# Substitutions in a nanobody against a COX assembly protein

The target is the COX assembly mitochondrial protein from Zoopagales.

Target sequence: MHTLTRQEEEQLLTEFQKRARKHCDPAIKAFADCATGRTVSVIWACRPLQREMNACLKSYGESGELERMKLELLRQKRARAAAASQASTAETRSE

Starting nanobody, numbered sequentially: EVQLVESGGGLVQPGGSLRLSCAASGRVFDADFLGWFRQAPGKGRELVASIITSYGVTYYPDSVEGRFTISRDNAKRMVYLQMNSLRAEDTAVYYCAAILDDDDYGLISYWGQGTQVTVSS

The two are predicted to dock like this:
């Protein structure tokens, strides 16, 4: 039984999203600065910056970072379960 | 044709909290970018929170980081802005916005009518 709970998956996604934001912060900020102070009719002028922002996030999303984080959490869960099993086995022998 | 409708604005004391809601109809909720902008008197619009829907990545400028949280409810097709630790400088009209990138027409943006937030003692 080594699957992630819904809470664990949400925590991983939140941390992944935080890392993606940090990694792509210059591109996101460039788009935000372009969009700031503009009316609706001129927001289309920021299209190249939005595309750069999306490209950065796409590249980060395809990096495999979320999958690596997921596998590491699963590895930690397996290690904890194995440690608990070893402690139980040792307790049984001492009886 | 109404596509984005903000609500939840009002008067609040400094240090208080307020939650804004944005009802999105039709395809607007499925936009690539959903966000909240604000416009204080005499100033231009400022992005204060966004979510890039394909990746779920949120962004906040330094002025509101740690105090504002954008979220969405897919079942209700709602976008929310939770504002905590409000300050006088947060006083503004807040707009919900959706931005789509159309292959043929470029960016297509949709905006609500705005909701007033006033932070005053």
């Amino acid at each position: 039984m080594h699957t992630l709970t819904r809470q664990e998956e949400e925590q991983l996604l939140t941390e992944f999203q935080k890392r993606a934001r940090k990694h792509c912060d210059p591109a996101i900020k460039a788009f935000a600065d372009c969009a700031t102070g503009r009316t609706v009719s001129v927001i289309w002028a920021c299209r190249p910056l939005q595309r750069e922002m999306n490209a950065c996030l796409k590249s980060y999303g395809e990096s495999g970072e979320l999958e690596r984080m997921k596998l590491e959490l699963l590895r930690q869960k397996r290690a904890r379960a194995a440690a608990a099993s070893q402690a139980s086995t040792a307790e049984t022998r001492s009886e | 044709e109404v596509q984005l409708v903000e609500s939840g604005g009002g008067l609040v004391q400094p240090g208080g909290s307020l939650r804004l809601s944005c009802a999105a109809s039709g395809r607007v909720f499925d936009a690539d970018f959903l966000g909240w902008f604000r416009q204080a008197p005499g100033k231009g619009r400022e992005l204060v929170a966004s979510i890039i829907t394909s990746y779920g990545v949120t962004y906040y400028p330094d002025s509101v980081e740690g105090r504002f949280t954008i979220s969405r409810d897919n079942a209700k097709r709602m976008v929310y802005l939770q504002m905590n630790s409000l300050r006088a400088e947060d006083t503004a009209v807040y707009y919900c916005a959706a931005i789509l990138d159309d292959d043929d027409y470029g960016l297509i943006s949709y905006w609500g009518q705005g909701t007033q937030v006033t932070v005053s003692s």

All structures and binding outcomes here are computed predictions, and none has been measured in an assay.

## Step 1: p.Ile52Val

When p.Ile52Val is applied, predicted binding should persist unchanged. In the binder's CDR2, Ile52 rests against the target's Met53 and Leu57. Valine is one carbon smaller but keeps the branched, nonpolar shape and reaches the same residues. The starting design remains the parent sequence.

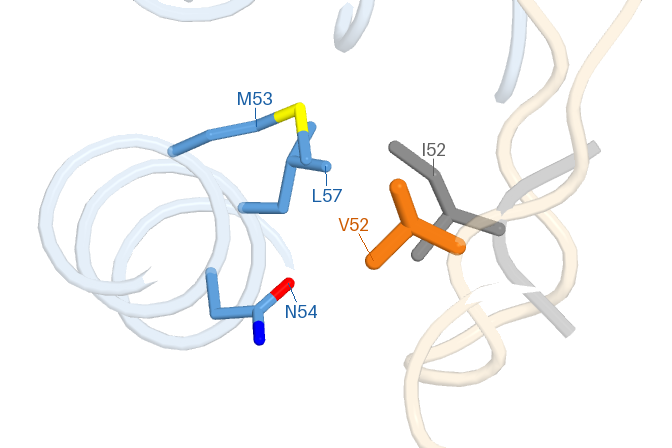
The p.Ile52Val substitution beside Met53, Asn54 and Leu57, with the old side chain gray, the new one orange and target residues blue. These views use one predicted model apiece and draw its polar contacts as dashes; only those that persist from model to model count as bonds in the text.

## Step 2: p.Asp103His

With p.Asp103His, the binder is predicted to grip about as well as the parent sequence. Asp103, in CDR3, only grazes the target's Arg47 and Arg51, and histidine makes no lasting contact. The binder's Asp102 also loses its backbone hydrogen bond to Arg47, apparently at little cost. Asp103 stays.

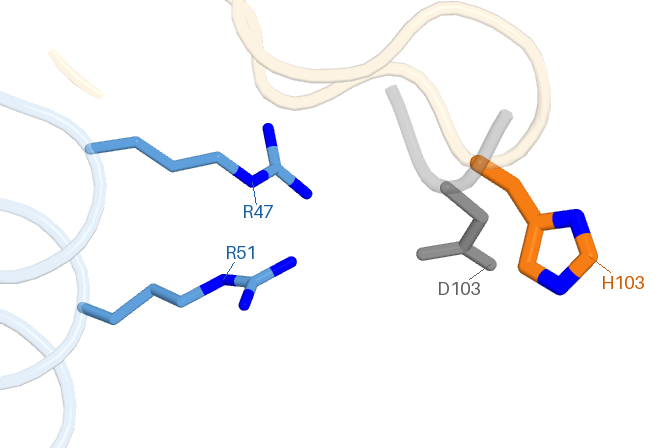
The p.Asp103His substitution near target Arg47 and Arg51.

## Step 3: p.Tyr59His

In the prediction, p.Tyr59His seems to hurt binding. Tyr59, in CDR2, lies against the target's Ile28 and Ala32, whereas the histidine variant cannot be placed reliably on the target. A smaller, more polar ring may cover these nonpolar side chains less well. Tyr59 stays.

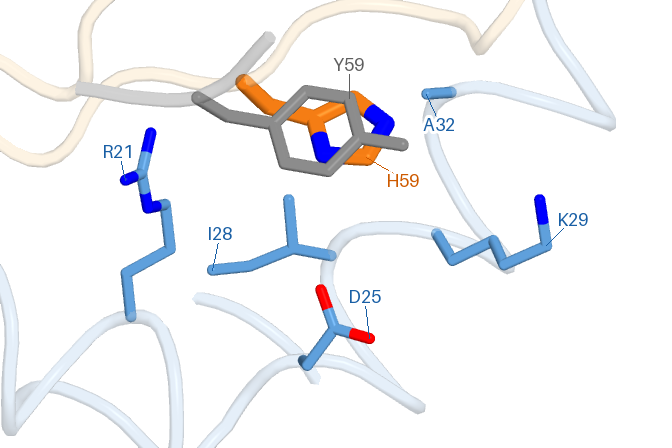
The p.Tyr59His substitution with target Arg21, Asp25, Ile28, Lys29 and Ala32.

## Step 4: p.Tyr55Trp

Once p.Tyr55Trp is applied, modelled binding should weaken. Tyr55, in CDR2, forms a backbone hydrogen bond to the target's Gln17. With tryptophan, no dependable binding arrangement emerges, so the contacts cannot explain the decline. The substitution is dropped.

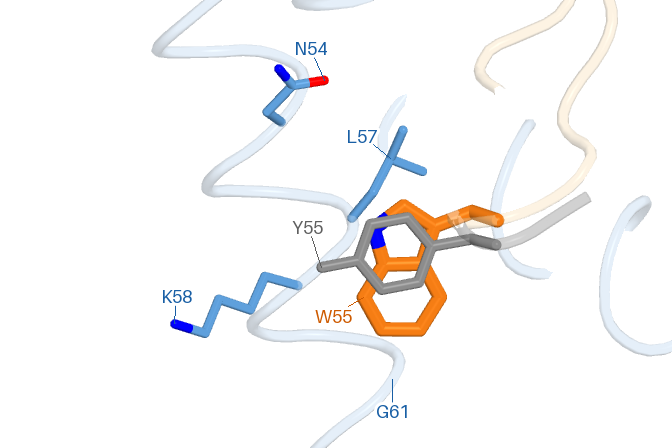
The p.Tyr55Trp substitution with target Asn54, Leu57, Lys58 and Gly61.

## Step 5: p.Gly56Glu

With p.Gly56Glu, the computed grip is about the same. The backbone of Gly56, in CDR2, hydrogen-bonds to the target's Gln17, while glutamate only brushes that residue. The position appears to accept a flexible, charged side chain without benefiting from it. Gly56 stays.

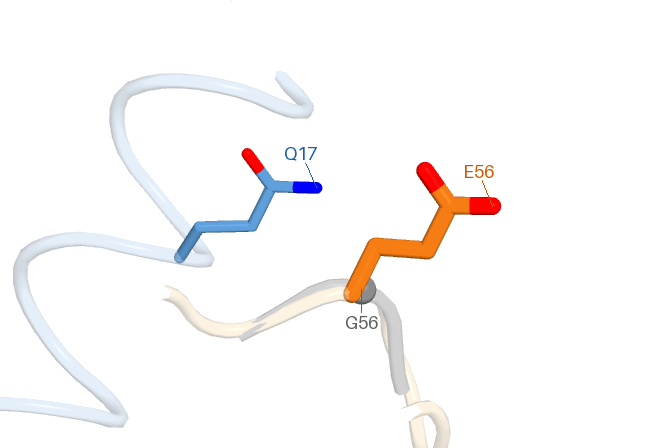
The p.Gly56Glu substitution beside target Gln17.

## Step 6: p.Ser54Ile

The p.Ser54Ile substitution seems to help predicted binding. Ser54, in CDR2, has no consistent partner on the target, but isoleucine settles against the target's Asn54, Leu57 and Lys58, all on one helix. The gain probably comes from burying nonpolar surface, since leucine and the carbon chain of lysine both suit a hydrophobic neighbor. This variant becomes the parent sequence.

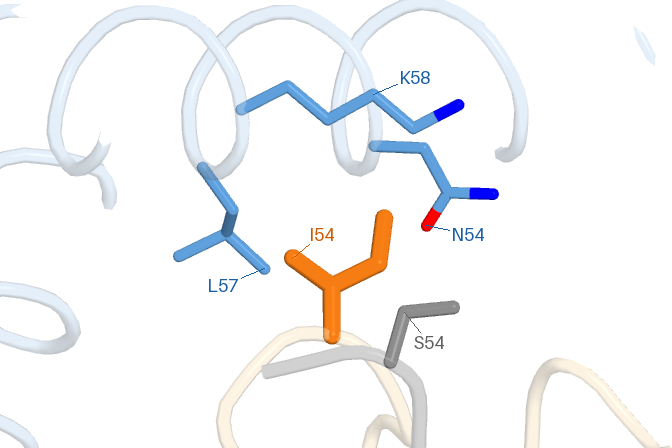
The p.Ser54Ile substitution with target Asn54, Leu57 and Lys58.

## Step 7: p.Asp101Ser

When p.Asp101Ser is applied, the predicted hold on the target should weaken. Asp101, in CDR3, forms salt bridges with the target's Arg47 and Arg51. Short, neutral serine merely skims Arg47 and Gln50, and the binder's Ile99 loses contact with the target's Ile43. Removing the charge pairing likely loosens this part of the loop. Asp101 stays.

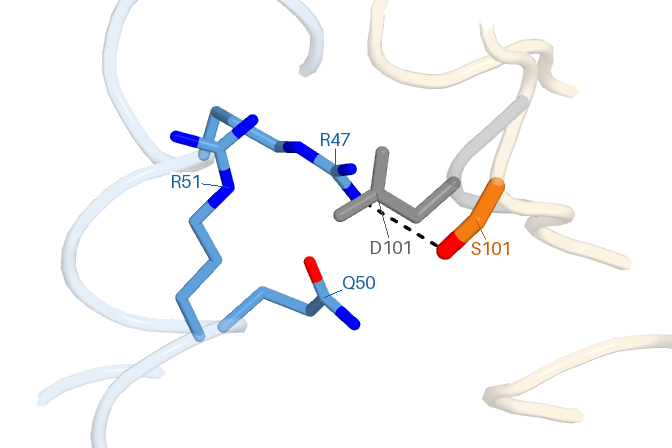
The p.Asp101Ser substitution with target Arg47, Gln50 and Arg51.

## Step 8: p.Ile52Tyr

With p.Ile52Tyr, the binder is expected to grip less well. In the current parent sequence, Ile52 contacts the target's Ile28, Met53 and Leu57. Tyrosine keeps these partners, and the binder's Val57 gains contact with the target's Leu57, so the contacts alone do not explain the result. A large ring with a polar tip may fit this nonpolar patch awkwardly. Ile52 stays.

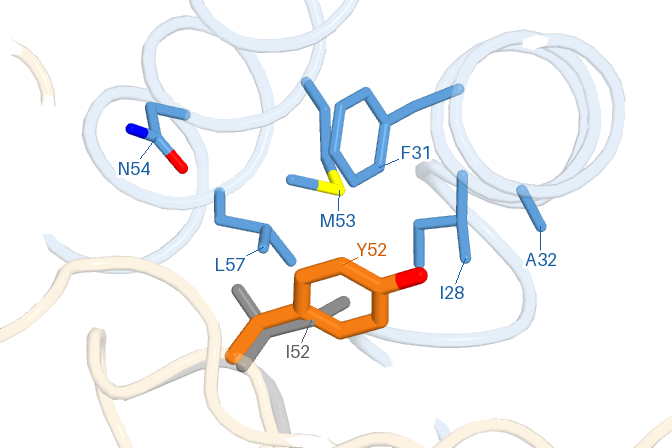
The p.Ile52Tyr substitution among target residues including Ile28, Met53 and Leu57.

## Step 9: p.Tyr55Trp

Made on the parent sequence that carries Ile54, p.Tyr55Trp seems not to matter for predicted binding. Tyr55 now lies against the target's Phe16, Leu57 and Gly61 while keeping its backbone hydrogen bond to Gln17. Tryptophan preserves all of this and adds a hydrogen bond to the backbone of Leu57, without a net gain.

The same substitution fared worse in step 4, which suggests that neighboring Ile54 helps the loop accommodate the larger ring. Tyr55 stays.

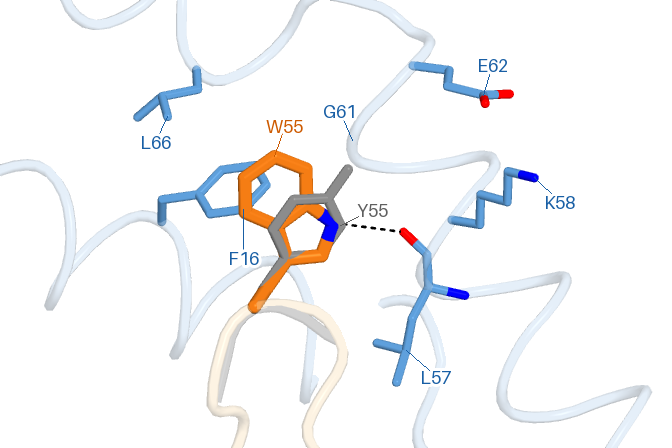
The p.Tyr55Trp substitution among target residues including Phe16, Leu57 and Gly61.

## Step 10: p.Gly56Pro

When p.Gly56Pro is applied, computed binding should weaken sharply. Gly56 makes only slight contact with the target's Gln17 in this parent sequence, yet the proline variant has no trustworthy placement on the target. Because glutamate was tolerated earlier, simply having a side chain is unlikely to be the problem. Proline restricts the backbone and lacks an amide hydrogen, so it may distort the CDR2 turn. Gly56 stays.

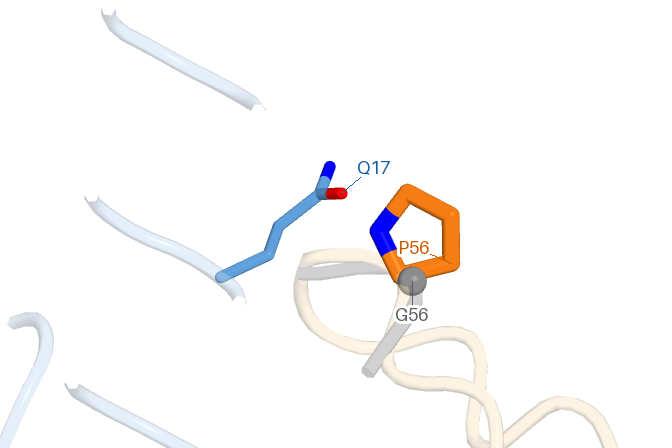
The p.Gly56Pro substitution beside target Gln17.

## Step 11: p.Ile52Leu

With p.Ile52Leu, the modelled grip is worse. Isoleucine reaches the target's Ile28, Met53 and Leu57, but leucine retains only Met53. The binder's Val57 picks up the target's Leu57, while the binder's Ile54 loses the target's Asn54.

Leucine matches isoleucine in size, so shape is the likely cause. Isoleucine and the tolerated valine both branch at the beta carbon, next to the backbone, whereas leucine and tyrosine do not. Ile52 stays.

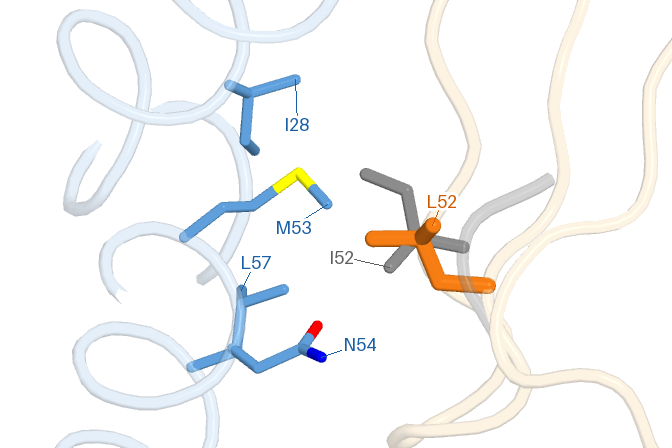
The p.Ile52Leu substitution with target Ile28, Met53, Asn54 and Leu57.

## Step 12: p.Asp101Gln

The p.Asp101Gln substitution seems to harm predicted binding. Glutamine gives up aspartate's salt bridges with the target's Arg47 and Arg51 in exchange for a hydrogen bond to Gln50. Both serine and glutamine are polar but neutral, and both fall short, which points to negative charge as the useful property here. Asp101 stays.

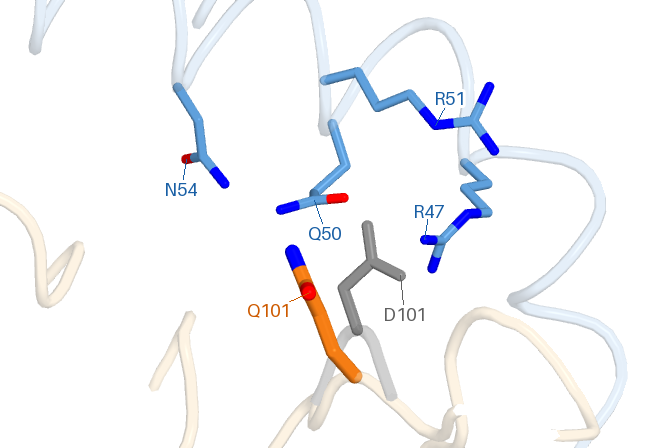
The p.Asp101Gln substitution with target Arg47, Gln50, Arg51 and Asn54.

## Step 13: p.Phe33Tyr

When p.Phe33Tyr is applied, predicted binding should strengthen. Phe33, in CDR1, leans on the target's Phe31. Tyrosine keeps that aromatic contact and also reaches the target's Met53. The added hydroxyl probably lets the side chain fill the space more fully without changing the ring's shape, though no new hydrogen bond is seen. This variant becomes the parent sequence.

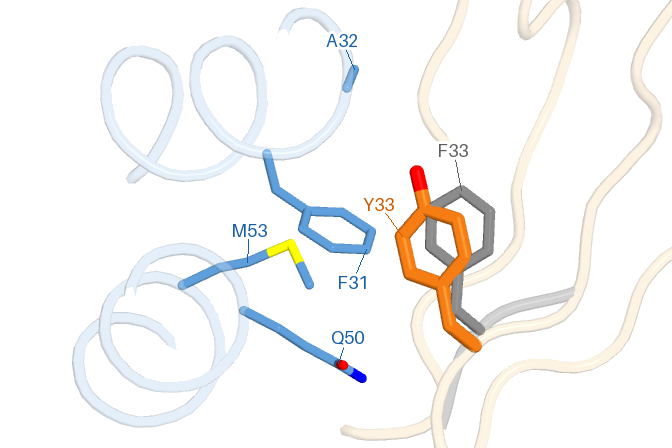
The p.Phe33Tyr substitution with target Phe31, Ala32, Gln50 and Met53.

## Step 14: p.Tyr33Trp

With p.Tyr33Trp, the binder is predicted to grip worse. Tryptophan still meets the target's Phe31 but loses tyrosine's contact with Met53, and the binder's Asp101 no longer nestles against the target's Arg47. The broader double ring may fit poorly enough to shift CDR3, so extra bulk does not appear to be what this position needs. Tyr33 stays.

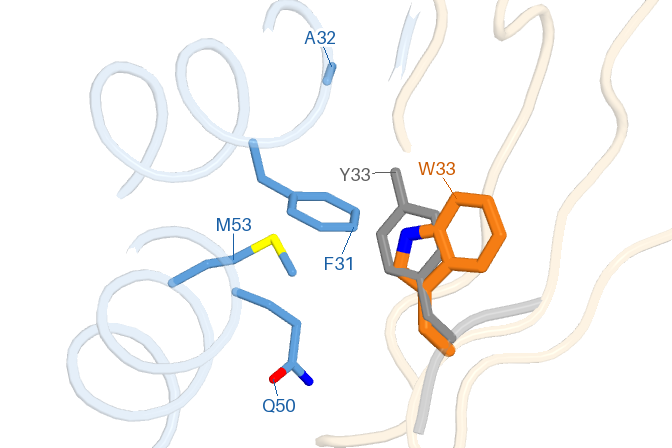
The p.Tyr33Trp substitution with target Phe31, Ala32, Gln50 and Met53.

## Step 15: p.Tyr105Glu

The p.Tyr105Glu substitution seems to make no difference to computed binding. Neither tyrosine nor glutamate at this CDR3 position keeps in contact with the target, which probably explains why such a large chemical change has so little effect. Tyr105 stays.

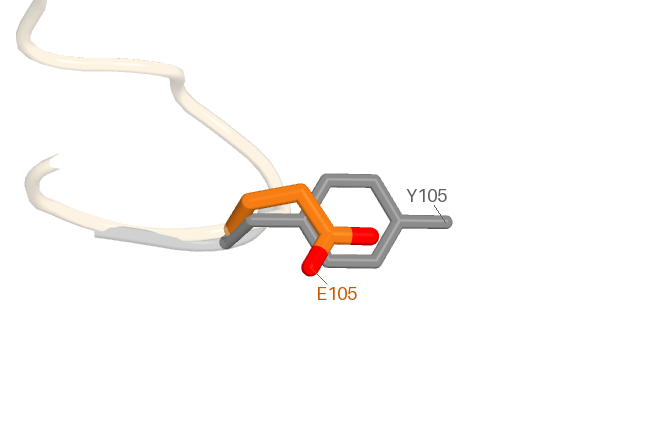
The p.Tyr105Glu substitution, with no target residue near enough to be drawn.

## Step 16: p.Asp102Lys

When p.Asp102Lys is applied, modelled binding should hold steady. Asp102, in CDR3, hydrogen-bonds to the target's Arg47 through its backbone, and lysine does the same. The binder's Asp103 also gains a backbone hydrogen bond to Arg47. The charge reversal is probably tolerated because the contact does not use the side chain. Asp102 stays.

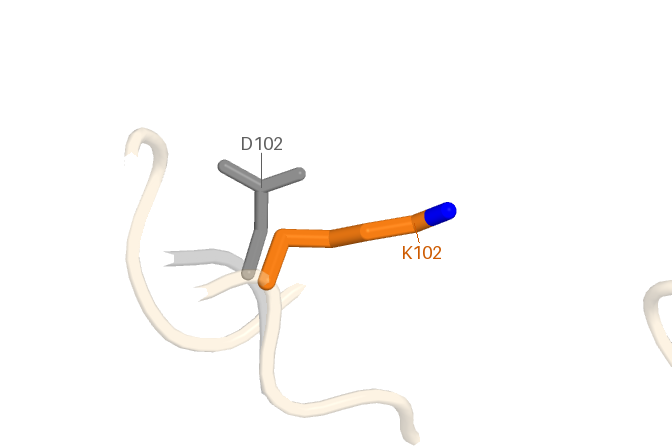
The p.Asp102Lys substitution, with no target residue near enough to be drawn.

## The final design

The best design carries p.Ser54Ile and p.Phe33Tyr. It is predicted to bind far better than the starting nanobody, with moderate confidence in the modelled interface.

Final sequence: EVQLVESGGGLVQPGGSLRLSCAASGRVFDADYLGWFRQAPGKGRELVASIITIYGVTYYPDSVEGRFTISRDNAKRMVYLQMNSLRAEDTAVYYCAAILDDDDYGLISYWGQGTQVTVSS

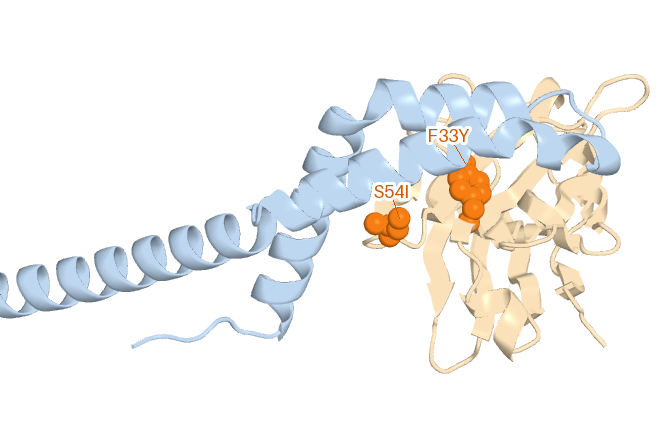
The whole final complex, with the target pale blue, the binder pale orange and the side chains changed by p.Phe33Tyr and p.Ser54Ile as orange spheres.

## What this target wants from a binder

The predictions favor well-fitted side chains over the target's nonpolar helical surface. On the binder, that means tyrosine at 33 against target Phe31 and Met53, a beta-branched hydrophobic residue at 52 against Ile28, Met53 and Leu57, and isoleucine at 54 against Asn54, Leu57 and Lys58. Binder Tyr55 covers target Phe16, Leu57 and Gly61, while binder Tyr59 spans Arg21, Ile28, Lys29 and Ala32.

They also favor a negative charge at binder position 101, facing target Arg47 and Arg51. The side chains at binder positions 102, 103 and 105 appear to matter little.

Other modelled contacts go untested. Binder Ile99 and Leu107 both meet target Phe31, and binder Glu65 forms a salt bridge with target Arg21. Framework residues Phe37, Arg45, Glu46, Leu47 and Trp111 engage the target around its Thr36–Arg38 loop.

In the binder, the predictions argue most strongly against proline at 56. They also disfavor leucine or tyrosine at 52, histidine at 59, neutral replacements at 101 and tryptophan at 33, while tryptophan at 55 is at best an even trade.